User: The target is the aspartate carbamoyltransferase regulatory chain: MEQSELMVRRIKEGTVIDHIDEGKGIQVLNALRIDGSDGSLITIALNVPSGKFKKKDIIKVENKFLKDDDTNKLAVIAPKATINMIKDYKLVEKRRVSLPNEIDRIFRCSNPDCVTNSTEHIESIMDVIDKEGRVLKCRYCSRVLDVNQLKYN

The starting design is a 67-residue minibinder: MKLIAKLSQKSEDIDTFKKRTVEVKDINENKIVYVKKKIKKLLKKAEKLLKKAKSKDSTIIIEIKVQ

Predicted structure:
């Protein structure tokens, strides 16, 4: 536990997404659509020790505070993830991601005829139709989708 | 624009830190799509490193900054 904290450098200010299930960190990064173009330093640590025989992934975004709306969508990818807000090297807020009723932009609808897959620049919207966030329904074409089989935008 | 990206692999078994810089390069500042492609390639390399049997206890650290 303490060793995992020592493997990834502390940040002065920004957001740390912790307790991402091992192997999900890159999916989380893609879903956030964070590319550093605003000058933020992004650190992704994969396969970090998290207690005995356990691994996790961690993402740090320096000098940027992610909004609840953007981070709660991650609950379908990394349901145990925590969002940690850091100011002046101190944790000022910590919360676990919370499953929303809808998820926009992250997933591509699997129906190639869906309007969100055309050149119309219409972003996808998926309604969460089960309690665990594993089954989504496209708002535009009504296709029912397994979150584990979806491609990311 | 300038992409600075580093990939490092750390192993507890040897108690050593090995750094592999994959890409440090100026990017055409008019092409954000190009920057995103290079980041995607770097992330795929990190996934490949984690699939190797002797890397399963390794930690992979990727640092990305666009200037």
């Amino acid at each position: 536990m303490e060793q995992s904290e020592l493997m990834v450098r502390r940040i002065k200010e920004g957001t740390v997404i912790d307790h991402i299930d091992e192997g999900k960190g890159i999916q989380v990064l893609n879903a956030l659509r964070i590319d550093g173009s605003d000058g933020s330093l992004i650190t992704i640590a994969l396969n970090v020790p998290s207690g005995k025989f356990k691994k996790k992934d961690i993402i740090k975004v320096e000098n940027k505070f992610l909004k609840d709306d953007d981070t709660n969508k991650l609950a379908v990818i990394a349901p145990k993830a925590t969002i940690n807000m850091i100011k002046d090297y101190k944790l000022v807020e910590k919360r676990r991601v919370s499953l929303p009723n809808e998820i926009d932009r992250i997933f591509r609808c699997s129906n190639p005829d869906c309007v969100t897959n055309s050149t119309e620049h219409i972003e996808s919207i998926m309604d969460v139709i089960d309690k665990e966030g594993r089954v989504l329904k496209c708002r535009y074409c009504s296709r029912v989708l397994d979150v584990n089989q979806l491609k990311y935008n | 624009m300038k992409l600075i990206a580093k990939l490092s692999q750390k192993s507890e078994d040897i108690d050593t830190f090995k750094k592999r810089t994959v890409e440090v390069k100026d990017i055409n500042e008019n092409k954000i799509v190009y920057v995103k492609k290079k980041i995607k390639k770097l992330l795929k390399k990190a996934e490949k490193l984690l699939k190797k049997a002797k890397s399963k206890d390794s930690t992979i650290i990727i640092e990305i900054k666009v200037q």

Where do they meet?

Reply: The binder's third strand pairs with a target strand: binder Ile60, Ile62 and Ile64 form backbone hydrogen bonds with target Leu46, Ile44 and Ile42, respectively. Alongside, the binder's helix lies against target Ile26, Leu29 and Asp35. Every structure and binding outcome described here is a computational prediction, not a measurement.

User: What does K10Y+I39Q do?

Reply: Computed binding goes down sharply, so the starting design stays the current lead. Binder Lys10, on the first strand, rests against target Met7, whereas tyrosine only grazes target Gln3 and Leu6. In the helix, Gln39 keeps isoleucine's contact with target Asp35 and hydrogen-bonds to the target's Ile34 backbone, but binder Lys36 loses its salt bridge to Asp35. Either substitution could be responsible.

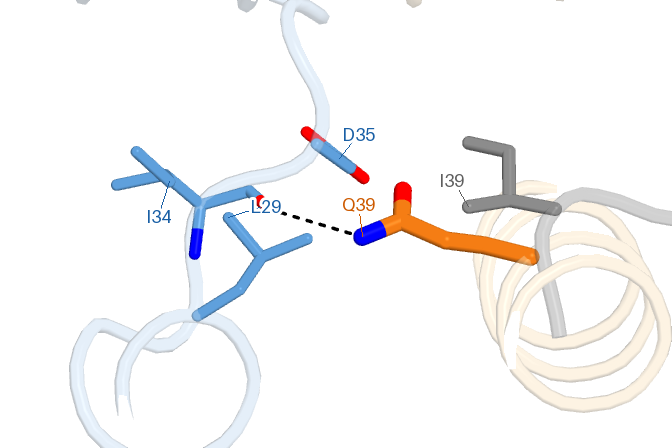
I39Q beside target Leu29, Ile34 and Asp35, with the old side chain gray, the new one orange and target residues blue. Only one of the repeated predictions is pictured each time, with dashes for its possible hydrogen bonds; the text counts only contacts that most of the models share.

User: How about V66N?

Reply: This variant is less likely to bind, by the model, and is dropped. Binder Val66, near the end of the third strand, lies against target Gly36 and Ser37. Asparagine trades that packing for a hydrogen bond to the Ser37 backbone, which apparently does not make up for the lost nonpolar fit.

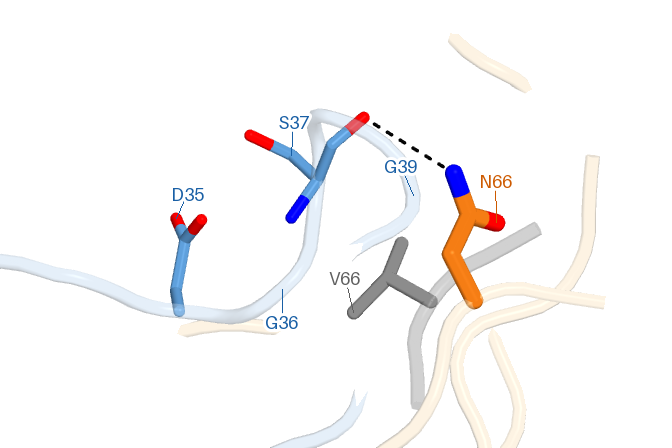
V66N with target Asp35, Gly36, Ser37 and Gly39.

User: And L50Y?

Reply: Computed binding goes up, making this the current lead. Leu50, in the binder's helix, touches target Leu46 and Asn47. Tyrosine keeps both contacts and also reaches target Gly23, touching it and hydrogen-bonding to its backbone. The likely advantage is that a ring with a polar tip adds a bond without giving up packing.

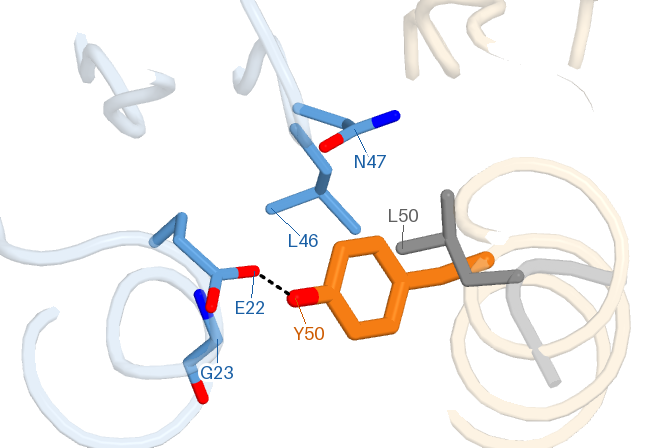
L50Y among target Glu22, Gly23, Leu46 and Asn47.

User: What happens with I62R+V66K?

Reply: The model makes binding far less likely, and the pair is discarded. In the current lead, binder Ile62 sits against target Ile44 and Leu46, and Val66 against the target's Gly36 and Ser37. The variant cannot be placed reliably, so its contacts are unknown. Long, charged side chains plausibly suit these packing sites poorly.

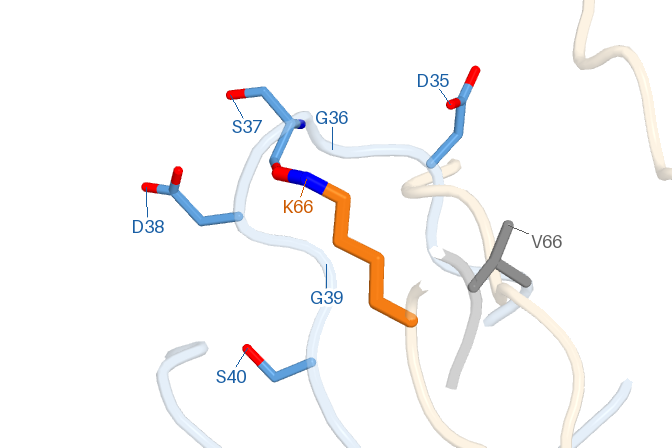
V66K and the target loop from Asp35 to Ser40.

User: What about I39Y+I64K?

Reply: Computed binding falls steeply, so neither substitution is kept. Binder Ile39 normally touches target Asp35, while Ile64 pairs with target Ile42. No trustworthy bound arrangement emerges for the variant. A bulky ring on the helix or a charge on the pairing strand might disrupt the fit, but their effects cannot be separated.

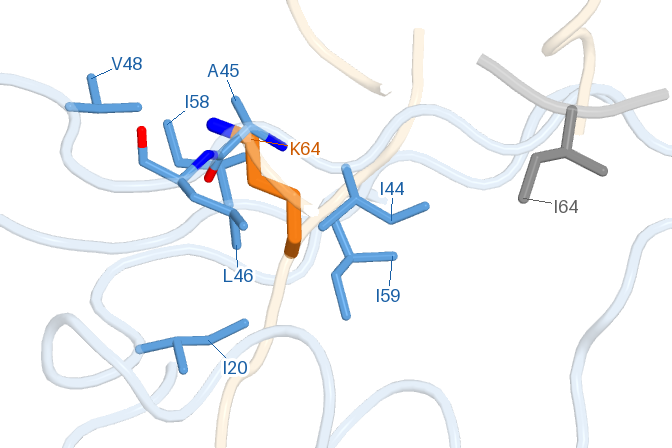
I64K, with the variant laid onto the earlier design's pose, near target Ile20, Ile44, Ala45 and Leu46.

User: How does S58A+E63N fare?

Reply: It is much less likely to bind, by the model, and the current lead stands. On the binder's third strand, Ala58 retains serine's backbone bond to target Asn47. Asn63 hydrogen-bonds to target Thr43, which glutamate only brushes, and binder Lys65 gains a bond to the target's Gly39 backbone. Binder Ile62 loses contact with target Leu46, but the contacts do not explain so large a drop.

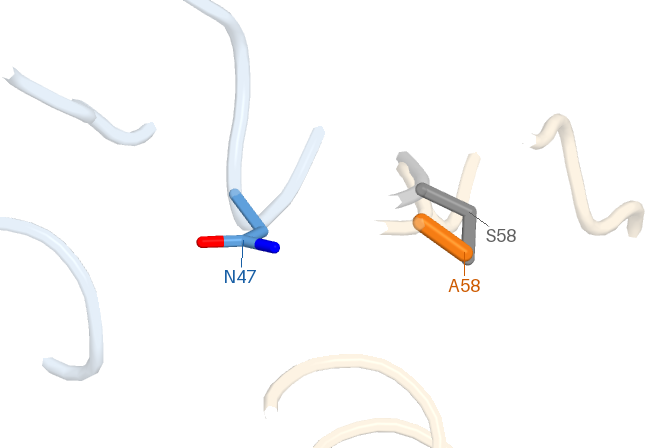
S58A next to target Asn47.

User: What comes of E12N+Y50H?

Reply: Computed binding rises, and this variant becomes the current lead. Glu12, in a binder loop, hardly reaches target Gln3. Asn12 bonds to Gln3 through its own backbone, hydrogen-bonds to the target's Asn47 backbone and rests on target Pro49. Binder His50 gives up target Gly23 for packing and a hydrogen bond with Glu22, while keeping Leu46 and Asn47. A short, neutral amide may help secure the loop, though either substitution could contribute.

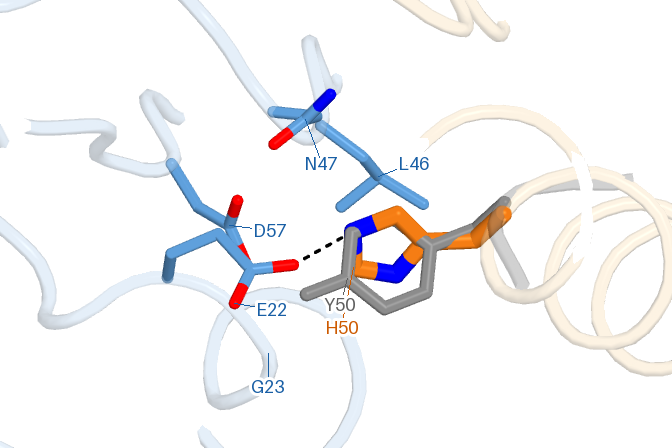
Y50H with target Glu22, Gly23, Leu46, Asn47 and Asp57.

User: What does S58E do?

Reply: Computed binding is essentially unchanged, so serine stays. Binder position 58 bonds to target Asn47 through its backbone with either residue, which probably explains why a longer, charged side chain makes little difference.

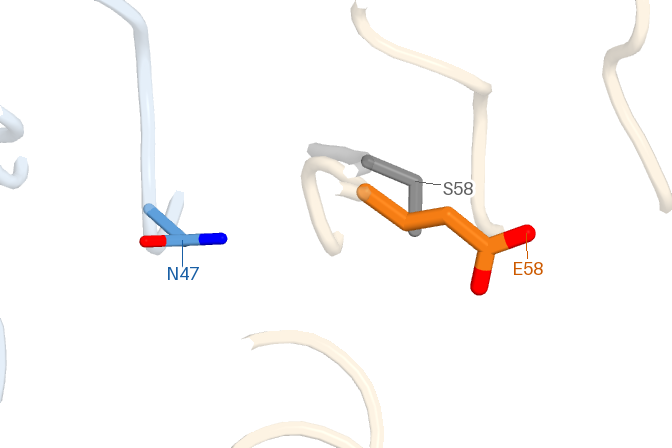
S58E beside target Asn47.

User: And I62T?

Reply: By the model, it is about as likely to bind, and isoleucine is retained. Binder Thr62 preserves the backbone pairing and packing with target Ile44, although both it and binder Ile60 lose contact with target Leu46. Binder Glu63 now touches target Thr43. Threonine branches close to the backbone, like isoleucine, and that strand-friendly shape may be enough.

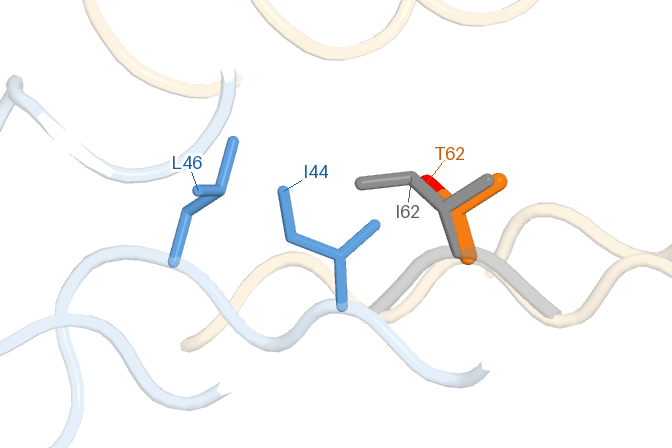
I62T with target Ile44 and Leu46.

User: How about D57E+I62A?

Reply: Computed binding goes down a long way, and the pair is set aside. In a binder loop, Glu57 maintains aspartate's salt bridge to target Lys55. Binder Ala62 still pairs with the backbone of target Ile44 but has no packing against Ile44 or Leu46. A methyl group may be too small here, although the longer acid at 57 could also matter.

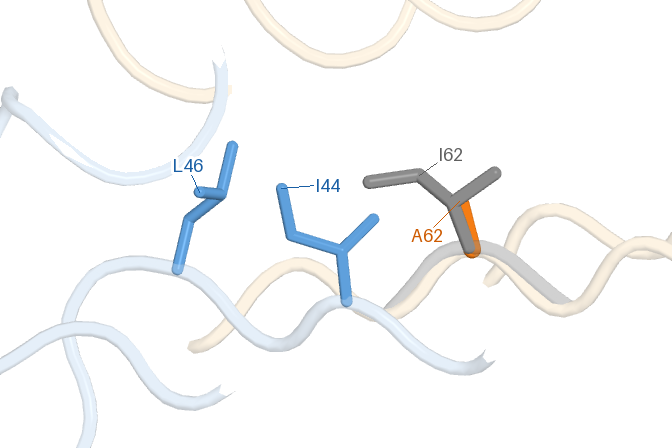
I62A facing target Ile44 and Leu46.

User: What is the result of I14N+V66L?

Reply: Binding becomes less likely in the model, so neither carries forward. Ile14, in a binder loop, touches target Gln3, while asparagine finds no lasting partner. Binder Leu66 still meets target Gly36 and Ser37. Elsewhere, binder Asn12 loses its bond to target Asn47, and binder Lys36 its salt bridge to target Asp35, suggesting a wider shift in fit.

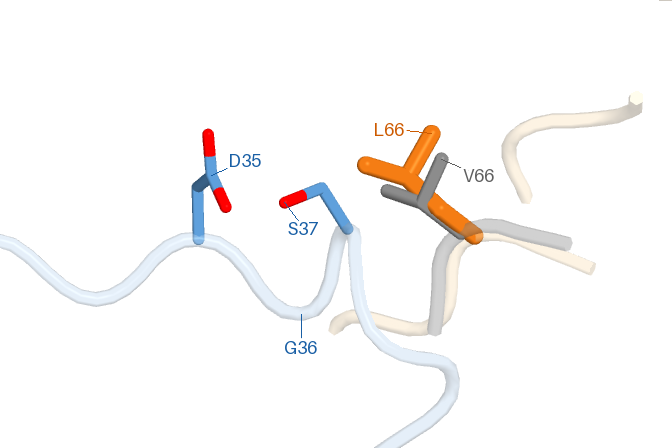
V66L near target Asp35, Gly36 and Ser37.

User: And K36R+H50Y?

Reply: Computed binding holds about level, leaving the current lead in place. On the binder's helix, Arg36 preserves the salt bridge to target Asp35, though not lysine's packing. Tyr50 hydrogen-bonds to target Glu22, as histidine does, and also to the Gly23 backbone. Both swaps seem to conserve the useful chemistry: a positive charge and a polar ring.

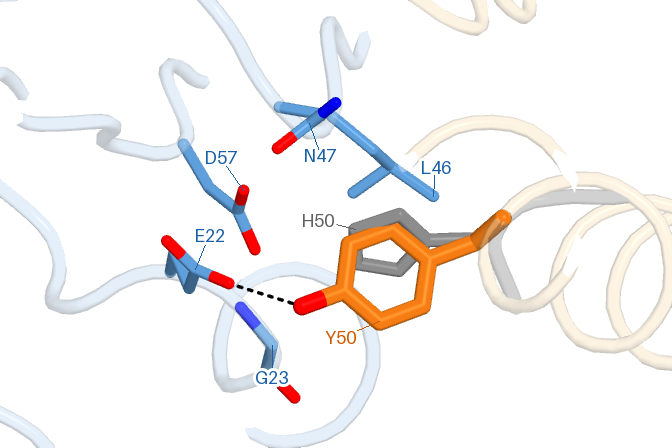
H50Y among target Glu22, Gly23, Leu46, Asn47 and Asp57.

User: What happens with T59V?

Reply: There is a large fall in computed binding, so threonine stays. Thr59, on the binder's third strand, hydrogen-bonds to the backbone of target Asn47. Valine has nearly the same shape but no hydroxyl, and it touches target Met7 and Val48 instead. Binder Asn12 also loses its hold on target Asn47 and Pro49. The hydroxyl therefore appears to organize this polar corner in a way that added packing cannot replace.

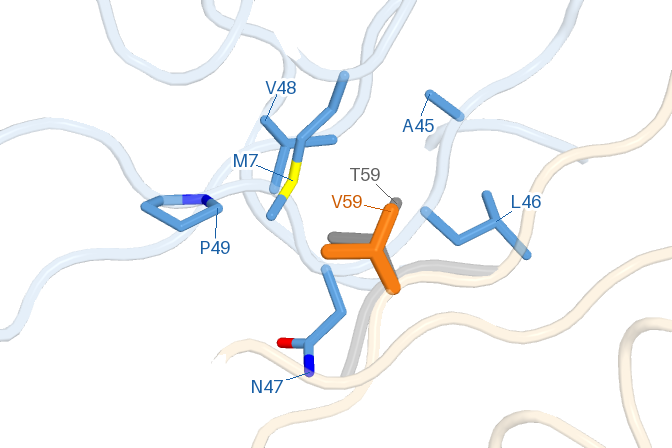
T59V with target Met7 and the stretch from Ala45 to Pro49.

User: How does K38I+V66L compare?

Reply: It is far less likely to bind, by the model, and is not kept. Binder helix position 38 has no persistent target contact as lysine or isoleucine. Leu66 touches target Ser37 but no longer Gly36. The bond from binder Asn12 to target Asn47 disappears, as does the salt bridge from binder Lys54 to target Glu22. Any effect of Ile38 is presumably indirect.

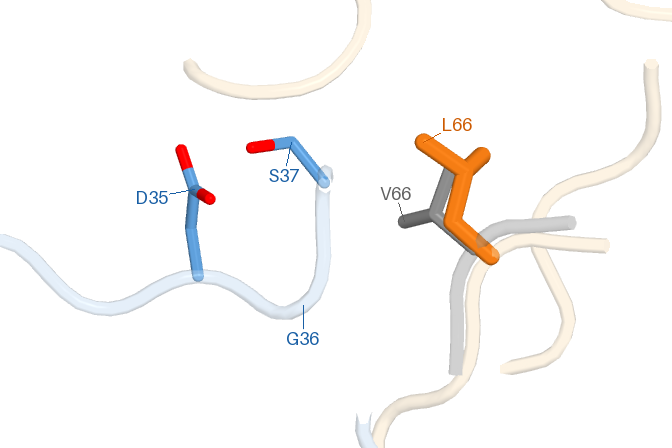
V66L alongside target Asp35, Gly36 and Ser37.

User: What about D57N+I62V?

Reply: Computed binding hardly moves, and the current lead remains. Binder Asn57 replaces the salt bridge to target Lys55 with a hydrogen bond. Val62 keeps the pairing and packing with target Ile44 but falls short of Leu46. This suggests that neither the charge at 57 nor isoleucine's extra carbon is essential.

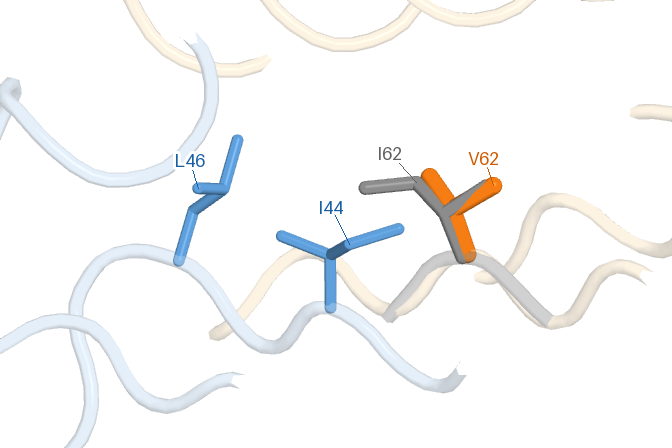
I62V beside target Ile44 and Leu46.

User: What does V66L do alone?

Reply: Computed binding goes down, so valine is retained. Binder Leu66 touches the same target residues, Gly36 and Ser37. Yet binder Lys36 loses its packing against target Asp35, and binder Asn12 loses target Asn47 and Pro49. The larger side chain may nudge the whole binder out of position.

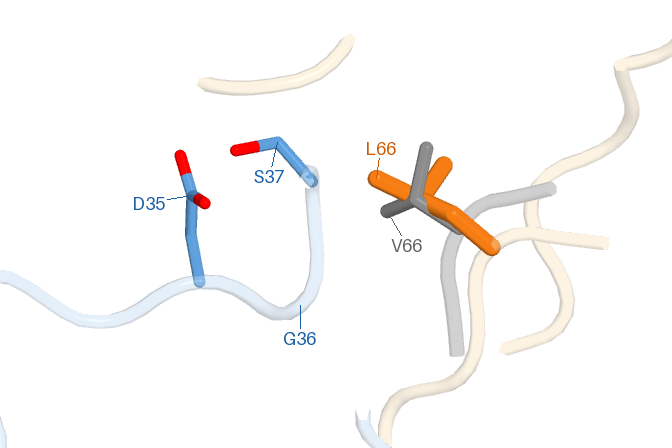
V66L with target Asp35, Gly36 and Ser37.

User: And H50Y+I62V?

Reply: The model finds binding about equally likely, so nothing is carried forward. Binder Tyr50 keeps the bond to target Glu22 and adds one to the Gly23 backbone, while Val62 holds target Ile44 and lets go of Leu46. Tyrosine again seems comparable to histidine, hinting that Asn12 drives the gain from E12N+Y50H, though no variant isolates it.

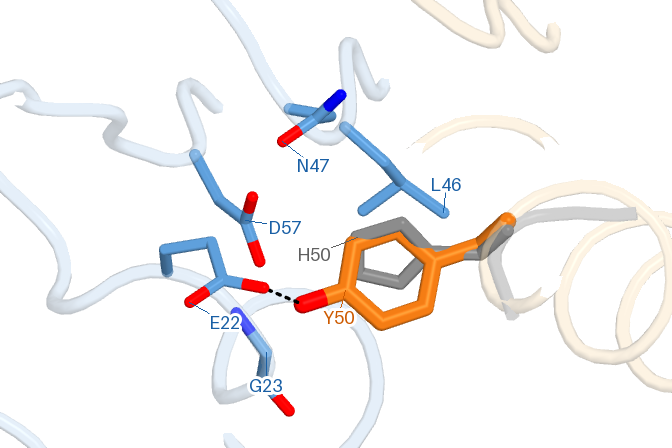
H50Y near target Glu22, Gly23, Leu46, Asn47 and Asp57.

User: How does E47V+V66E fare?

Reply: Computed binding drops heavily, and the variant is discarded. In the binder's helix, Val47 touches target Ile26 just as glutamate does. Glu66, however, only skims the target loop that valine sits against. Despite some new packing along the third strand, binder Lys36 loses target Asp35, and binder Asn12 its bond to target Asn47. Repulsion between Glu66 and target Asp35 and Asp38 is plausible, but Val47 may share the blame.

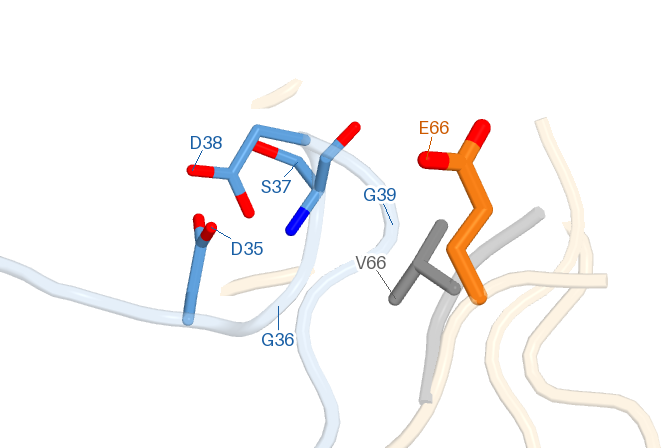
V66E and the target loop from Asp35 to Gly39.

User: What about K10I+I61L?

Reply: Computed binding stays about the same, and the pair is not adopted. Binder Ile10 touches target Met7 as lysine does, suggesting that this contact relies on hydrocarbon more than charge. On the third strand, Leu61 settles against target Thr43 and Ala45, whereas isoleucine only brushes Thr43 and Ile44. Binder Asn12 gains contact with Met7, while binder Lys36 loses packing against target Asp35.

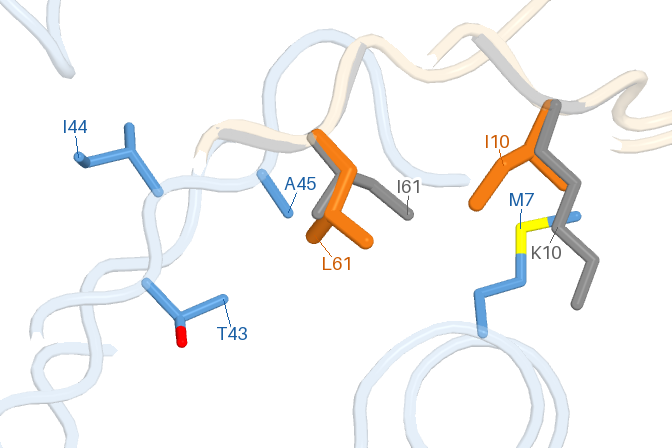
I61L and K10I with target Met7, Thr43, Ile44 and Ala45.

User: Which design is best overall?

Reply: The one carrying E12N+L50H relative to the start, with position 50 reached by way of tyrosine. By the model it is far more likely to bind than the starting design, and its interface is predicted with confidence.

Its sequence is: MKLIAKLSQKSNDIDTFKKRTVEVKDINENKIVYVKKKIKKLLKKAEKLHKKAKSKDSTIIIEIKVQ

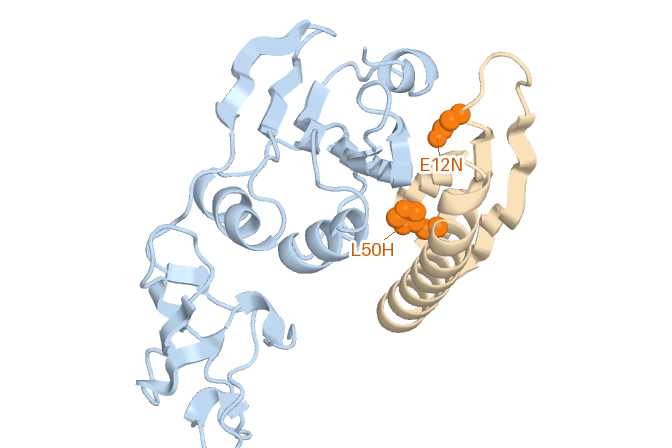
The whole final complex, with the target pale blue, the binder pale orange and the side chains changed by E12N+L50H as orange spheres.

User: What does this target want from a binder?

Reply: The predictions favor a strand whose positions 60, 62 and 64 pair with target Leu46, Ile44 and Ile42, beside a helix whose Leu43 covers target Ile26 and Leu29. Binder position 62 suits a side chain branched near the backbone: isoleucine, valine or threonine.

At one end, they favor binder Thr59 and probably Asn12, both bonding to the backbone of target Asn47. Binder position 50 suits a hydrogen-bonding ring, histidine or tyrosine, that spans from target Leu46 to Glu22 or Gly23. At the other end, they favor compact Val66 against target Gly36 and Ser37, with lysine or arginine at binder position 36 facing target Asp35.

They argue against removing the hydroxyl at binder position 59 or putting leucine or asparagine at 66. Charges at 62, 64 or 66, alanine at 62, and glutamine or tyrosine at 39 also look unfavorable, though that evidence comes only from paired substitutions.